# Pairing a minibinder with a strand of an HTH asnC-type protein

An exposed β-strand offers backbone hydrogen bonds to almost any partner strand, so a binder has to earn its specificity from the side chains around it. At this site on the target, an HTH asnC-type domain-containing protein, that meant satisfying greasy, polar and charged residues lying close together. All structures and outcomes here were computed, and are plausible predictions that no experiment has verified.

Target sequence: MISLQDEKLIALLRNNARESISELARKLDISRTTVQNRIAKLEQNGVIKGYRVEFAEQYIDDLVSAHVAIKVKQKLTAKANLALQQLPNVSALYAISGEYDLIAIVEAQSLEQLSHLLDEIGNLEGIERTNSSVILETKFKR

Starting binder, 82 residues: EPFELTKEELREMAAALEDLGYEDVQAHYIHDKEEGLRYWGFSRADGAPEDAEAFAARFPEVDPRLLEYLGPHYLVVEPRRR

Computed backbone of the complex, before any changes:
């Protein structure tokens, strides 16, 4: 069970993960040392798994992104999932229903780089076929 | 082999298909390990009022023999080797 103070700290970090230790301490009315120890504890016990950068739409629009539908050979799904998880350019992986088994979200700096990455994915053991939908333009993102 | 297709070219091809009356055009890269096939293609909504001939005329570097309909929804394009 997360304490009320831990919940408040988590809420502050959700709003601004780069807020200084001093400012967090001021807002929580506790010492800087206590803030540091609580953050470290949340990281150590896995409540905070990590941090991410949120990018402007304009920066994301300059990248080449694709939704990769993946057909996996029966009995090799776990192996395929593990291999896909190791690829840093795969930002997300979803199990879906329908003709394909998985959807991966992939990003690259150019279409040439994307093509190489898509072939790397397609050549992974257990992957039978991929169909990658290239994002040509972001209409909006909420 | 040389890679000659850019994101800008995919956008231009999709826009050309939309100008011909195709709707909901999407660009795809297909990798089929069992068939040994890798290709670029476009999916589109039904009811295109103009045909692949008009598309090919706007992009003469695309071999027109590689343009085909896959049922009502696909037009297959393979980058040229140069």

In the starting model, binder A27, Y29 and H31 on the first strand, and K33 just beyond it, paired backbone to backbone with target V134, S132, T130 and E128. Binder L5, L10 and W40 gathered around target L111. Each candidate was made from the working design, the best at that point, and compared with it. All mutations were in the binder.

## E4R

The first candidate reversed the charge of E4, a loop residue with no lasting target contact. Predicted binding with E4R held. Arginine found no partner either, and the working design stayed as it was.

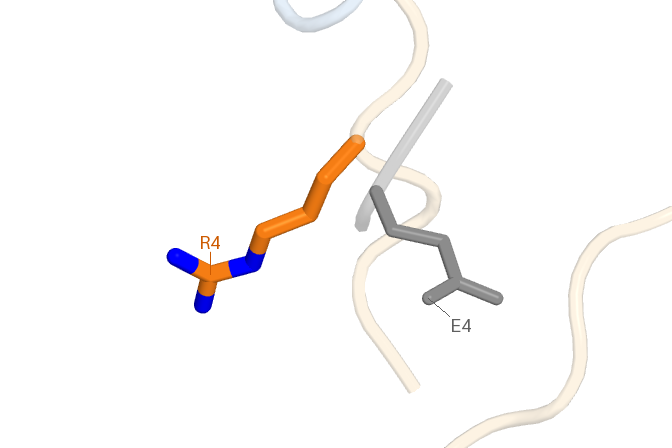
The E4R site, with no target residue near enough to draw; close-ups show old side chains in gray, new ones in orange and target residues in blue. Each close-up shows one of several predicted models, with close polar atoms joined by dashes; only those that persist from model to model count as bonds in the text.

## R11V

R11, in the first helix, only grazed target L136. As far as modelled binding went, R11V was neutral. Valine settled against that leucine, but the added nonpolar contact apparently counted for little, and it was not kept.

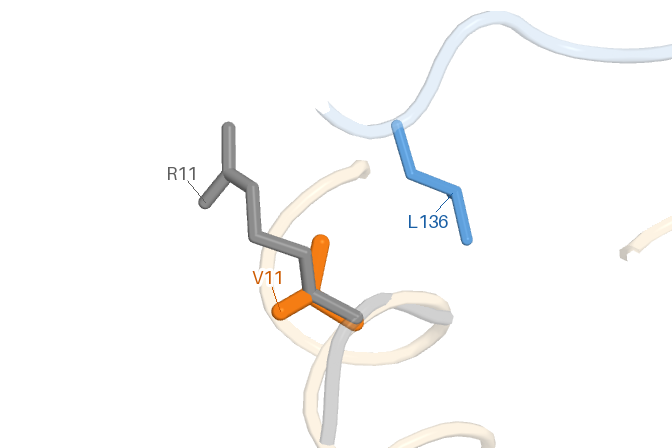
R11V beside target L136.

## P60R and P79L

Neither P60, in a loop, nor P79, in the fourth strand, steadily touched the target. The prediction placed P60R with P79L below the working design. The model could not position this candidate reliably, so contacts offered no explanation. Prolines restrict the backbone, and losing one or both may have loosened the fold.

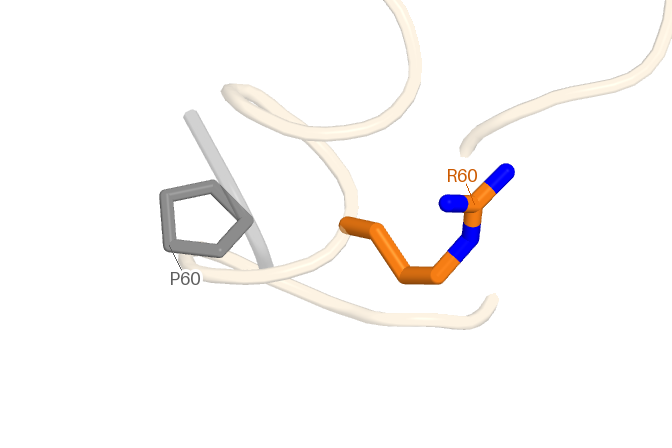
The P60R site, with no target residue within drawing range.

## R38N

R38, on the second strand, lay against target D119 and formed a salt bridge with it. By the model's reckoning, the R38N variant was as good a binder as the working design. Asparagine hydrogen-bonded to the same aspartate, perhaps making up for the lost charge pair. Arginine stayed.

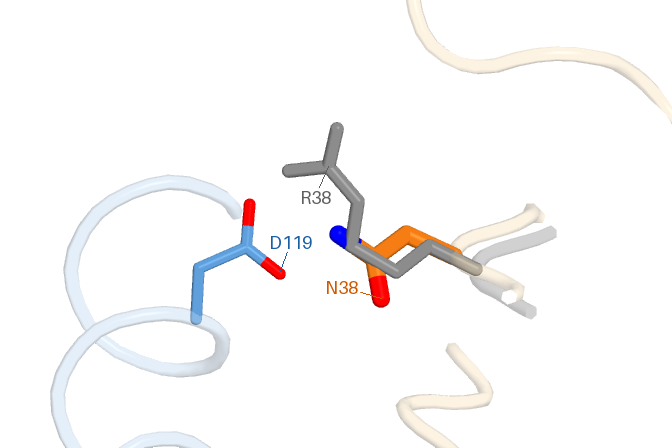
R38N beside target D119.

## L70E

L70 sat in a loop without a regular partner on the target. Predicted binding with L70E improved greatly. The glutamate rested against target R129, formed a salt bridge with it and hydrogen-bonded to target Y100. These gains probably outweighed both the nearby negative charge of target E99 and the loss of binder L5's contact with target L111. This candidate became the working design.

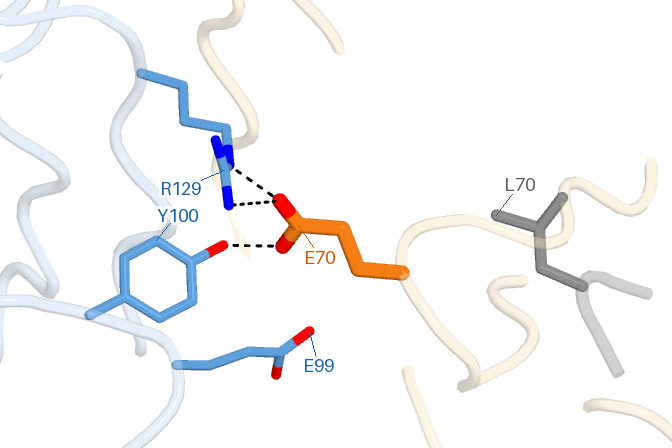
L70E with target E99, Y100 and R129, the old binder overlaid on the new pose.

## Y29H and D32L

On the first strand, Y29 touched target S115, L118 and D119, hydrogen-bonding to the last, while D32 lay against target R129. For computed binding, Y29H with D32L was severely detrimental.

Histidine kept the backbone pairing and the contact with target L118, but leucine engaged nothing. Binder H31 lost its hydrogen bonds to target D119 and N123, and binder K33 its bond to target G122, although binder Y69 gained one to target R129. The polar network seemed to have loosened, but neither mutation could be blamed alone.

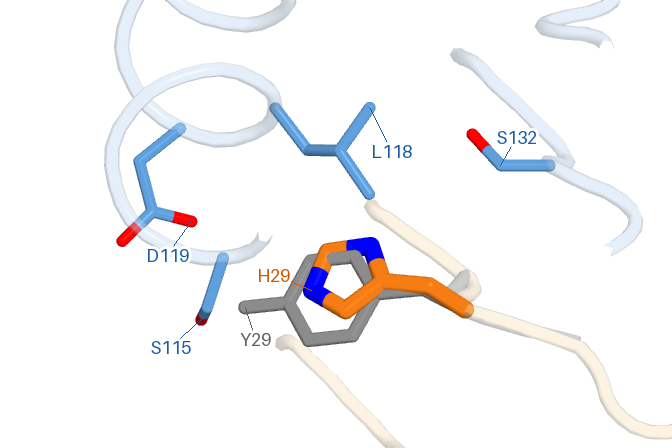
Y29H among target S115, L118, D119 and S132.

## E12R and L67E

E12, in the first helix, and L67, in the third strand, both lacked persistent target contacts. The calculation put E12R with L67E above the working design, and both were carried forward. Neither new residue engaged the target, and binder Y29 lost its contact with target S115, so the interface did not explain the gain or show which mutation mattered.

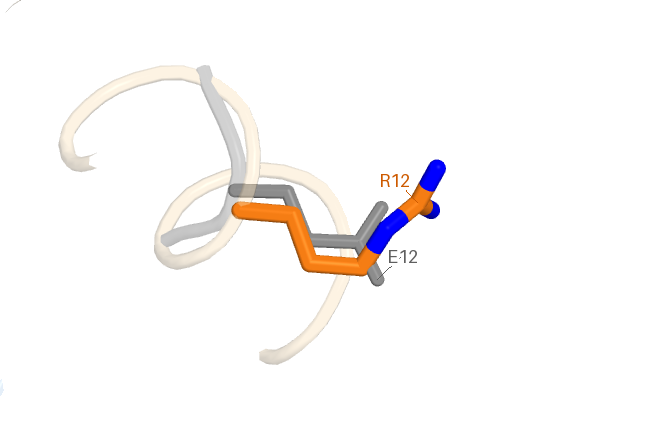
The E12R site, with no target residue close enough to show.

## Y29V and H31F

Y29 touched target L118 and D119, and its strand neighbour H31 touched target D119 and G122. Both hydrogen-bonded to that aspartate, and the histidine also to target N123. In the model, the Y29V and H31F variant bound about as well as the working design.

Those side-chain hydrogen bonds disappeared, as did binder K33's packing against target G122 and N123. Both backbone pairings survived, with valine on target L118 and phenylalanine on target D119 and G122. Strand pairing and nonpolar contact were apparently enough in this combination, though it was not adopted.

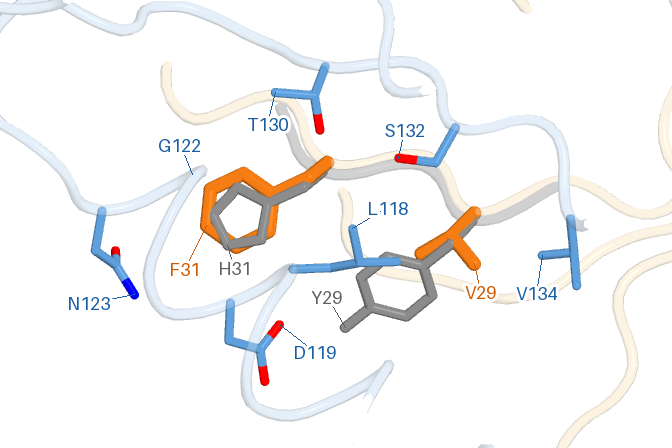
Y29V and H31F with target residues including L118, D119, G122, T130 and S132.

## L10Y

From the first helix, L10 nestled against target L111 and L136. Modelled binding with L10Y worsened. Tyrosine reached both leucines, while binder R11 lost touch with target L136. A larger ring with a polar tip probably suited this aliphatic patch less well.

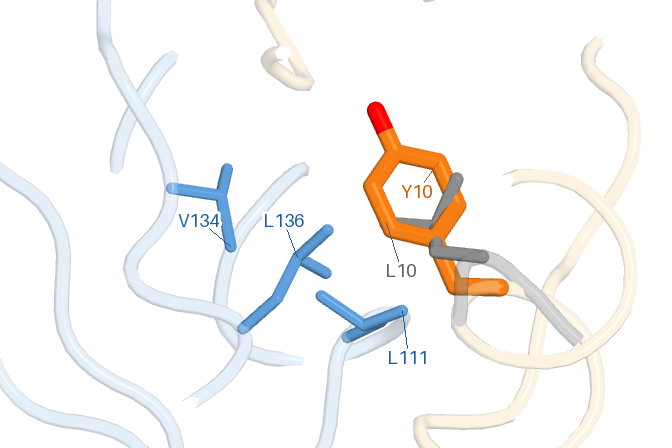
L10Y with target L111, V134 and L136.

## Y74F

Y74, on the fourth strand, hydrogen-bonded to target N131. In terms of predicted binding, Y74F was neutral. Lacking the hydroxyl, the ring only brushed that asparagine, which suggested that the bond contributed little. Tyrosine was retained.

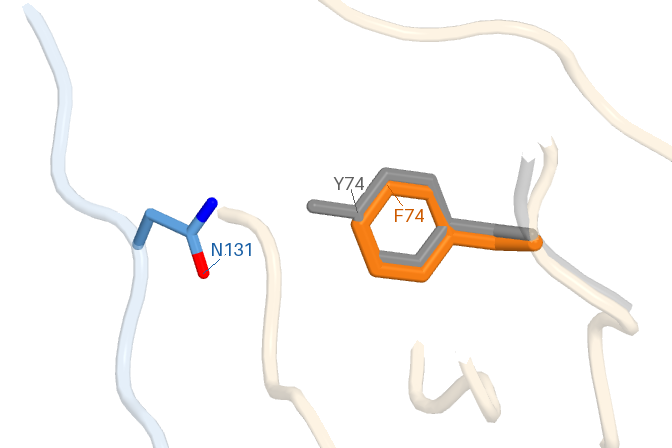
Y74F beside target N131.

## E4R in a changed background

In the current working design, loop residue E4 lay near the similarly charged target E112. The model placed E4R level with the working design. Arginine removed the like-charge pairing but made no lasting contact, so any repulsion had probably been weak. Glutamate stayed.

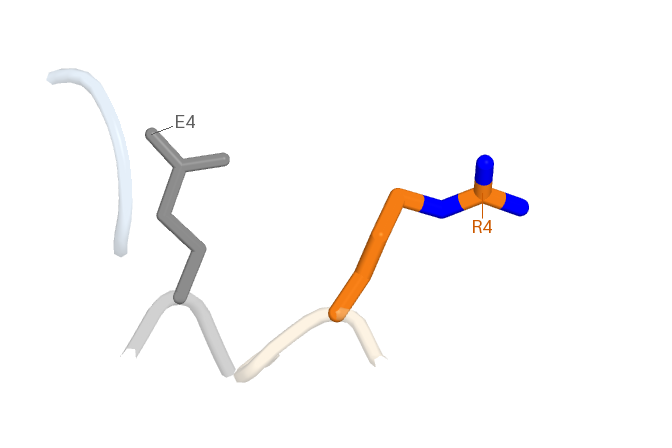
E4R with the old binder overlaid on the new pose and no target residue near enough to draw.

## L10K and R11D

In the first helix, L10 covered target L111 and L136, and R11 also leaned on the latter. By the model's reckoning, the L10K and R11D variant was a far weaker binder than the working design.

Neither new residue held on to the target. Binder K7 lost its contacts with target L63 and V64, and binder H31 its hydrogen bond to target D119. New packing by binder A27 and W40 did not compensate. Placing these charges by a greasy patch likely disengaged the helix, though their separate effects were unresolved.

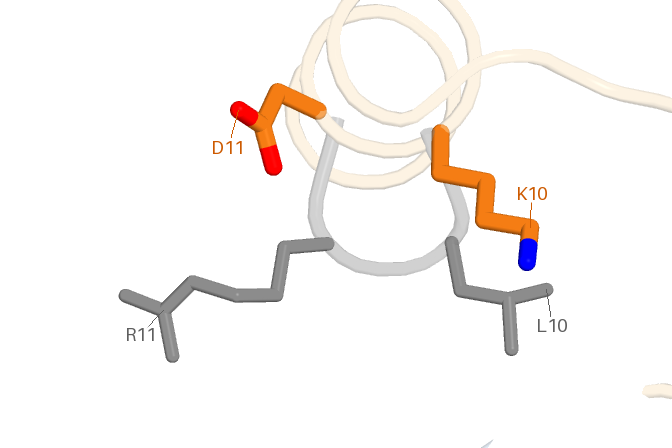
L10K and R11D with the old binder overlaid on the new pose and no target residue in range.

## Y29W and I30L

Y29 touched target L118 and hydrogen-bonded to target D119, while I30, next along the strand, rested on target N131. Computed binding with Y29W and I30L declined.

Tryptophan kept the backbone pairing and the target L118 contact but lost the aspartate, and leucine still met target N131. Binder P2 and E4 gained contacts around target H116, while binder R11, K33 and W40 each lost one. The bulky indole may have shifted the fit, but losing isoleucine's strand-favoring branch could also have mattered.

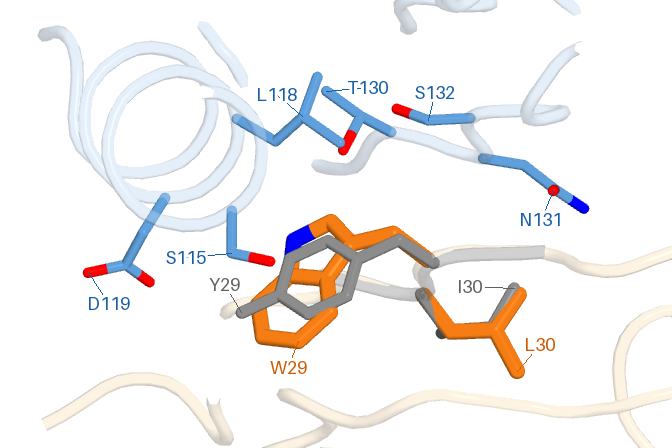
Y29W and I30L with target S115, L118, D119, T130, N131 and S132.

## G41A

G41, on the second strand, had no consistent target contact. As far as predicted binding went, G41A was neutral, and it was not kept. Alanine had no partner either. Binder L10 gained target V134 while binder R11 lost target L136, possibly an even trade.

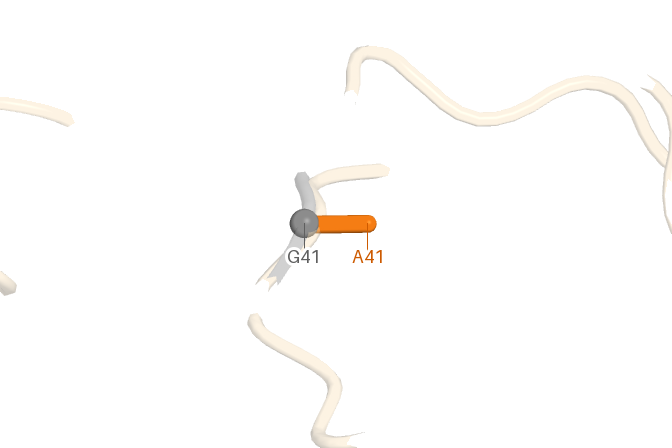
The G41A site, with no target residue close enough to draw.

## E50F

E50 was a loop residue that did not steadily engage the target. The prediction ranked E50F above the working design, and it was carried forward. Phenylalanine made no lasting contact either, leaving the gain unexplained by the interface.

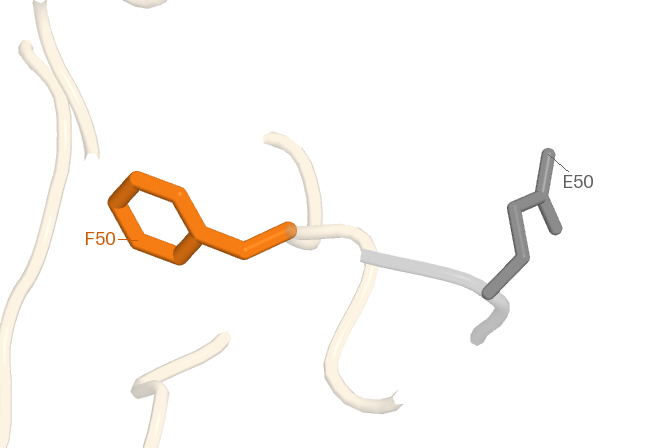
E50F with the old binder overlaid on the new pose and no target residue near enough to show.

## A27V

A27, on the first strand, paired with the backbone of target V134 and touched target L136. The model judged the A27V variant a weaker binder than the working design. Valine kept both interactions and added packing against target V134. More contact did not help, perhaps because the branched side chain crowded a space suited to a methyl group.

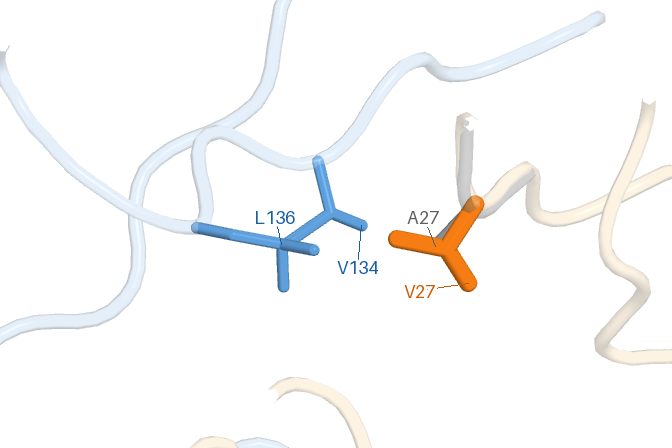
A27V with target V134 and L136.

## I30N and K33F

Strand residue I30 rested on target N131. In the following loop, K33 hydrogen-bonded to the backbone of target G122, L124 and I127, lay against target G122 and N123, and paired with target E128. Predicted binding with I30N and K33F worsened sharply.

Asparagine hydrogen-bonded to target N131, but phenylalanine only skimmed the surface, and binder E70 lost its bond to target Y100. A phenyl ring cannot donate hydrogen bonds to backbone carbonyls as lysine does. That was a likely cause, although I30N may have shared in the loss.

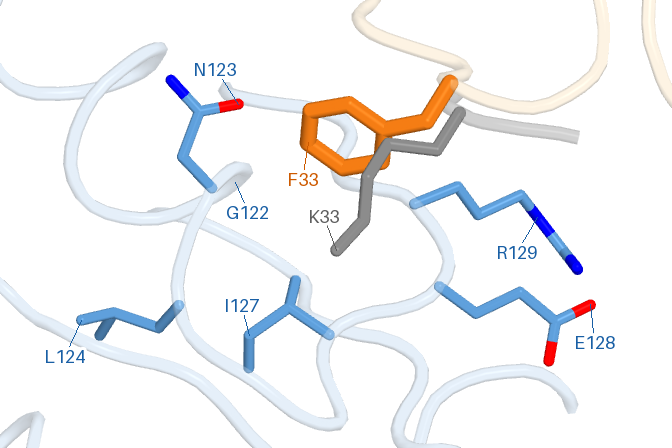
K33F with target G122, N123, L124, I127, E128 and R129.

## L5Y and L10H

Loop residue L5 and helix residue L10 both touched target L111, with the second also reaching target L136. For modelled binding, L5Y with L10H was detrimental. Those contacts persisted, and binder W40 gained one with target L114. The more polar rings plausibly matched the leucine patch less well, though neither was tested alone.

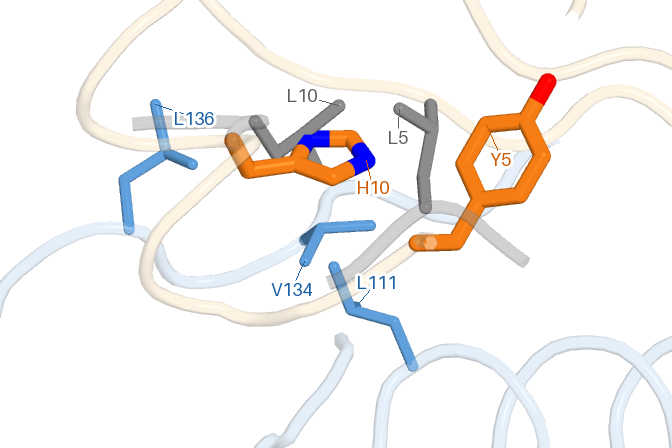
L5Y and L10H with target L111, V134 and L136.

## The final design and what the target wants

The best design carried L70E, E12R, L67E and E50F, and was predicted to bind far better than the starting one, with a confidently modelled interface.

Final sequence: EPFELTKEELRRMAAALEDLGYEDVQAHYIHDKEEGLRYWGFSRADGAPFDAEAFAARFPEVDPRLEEYEGPHYLVVEPRRR

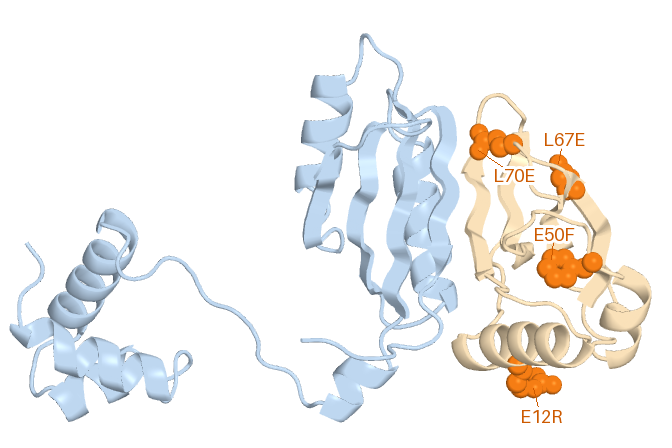
The final complex, with the target in pale blue, the binder in pale orange and side chains changed from the start as orange spheres.

The predictions favored a binder whose residues 27 to 33 paired with the target strand, with a small alanine at 27 and a lysine at 33 donating hydrogen bonds to the target backbone. They favored leucine at binder position 10 against target L111 and L136. The largest gain came from a glutamate at binder position 70 reaching target R129 and Y100. The gains from E50F and from E12R with L67E offered no contact-based rule.

Several binder side-chain interactions appeared negotiable, including the R38 salt bridge, the Y74 hydrogen bond and, when replaced together by valine and phenylalanine, those of Y29 and H31 with target D119. The predictions argued against extra bulk at binder position 27 and against polar rings or charge at 10. They also disfavored Y29H with D32L, Y29W with I30L, I30N with K33F, and replacing the prolines at 60 and 79 together, with each of those warnings applying to the pair.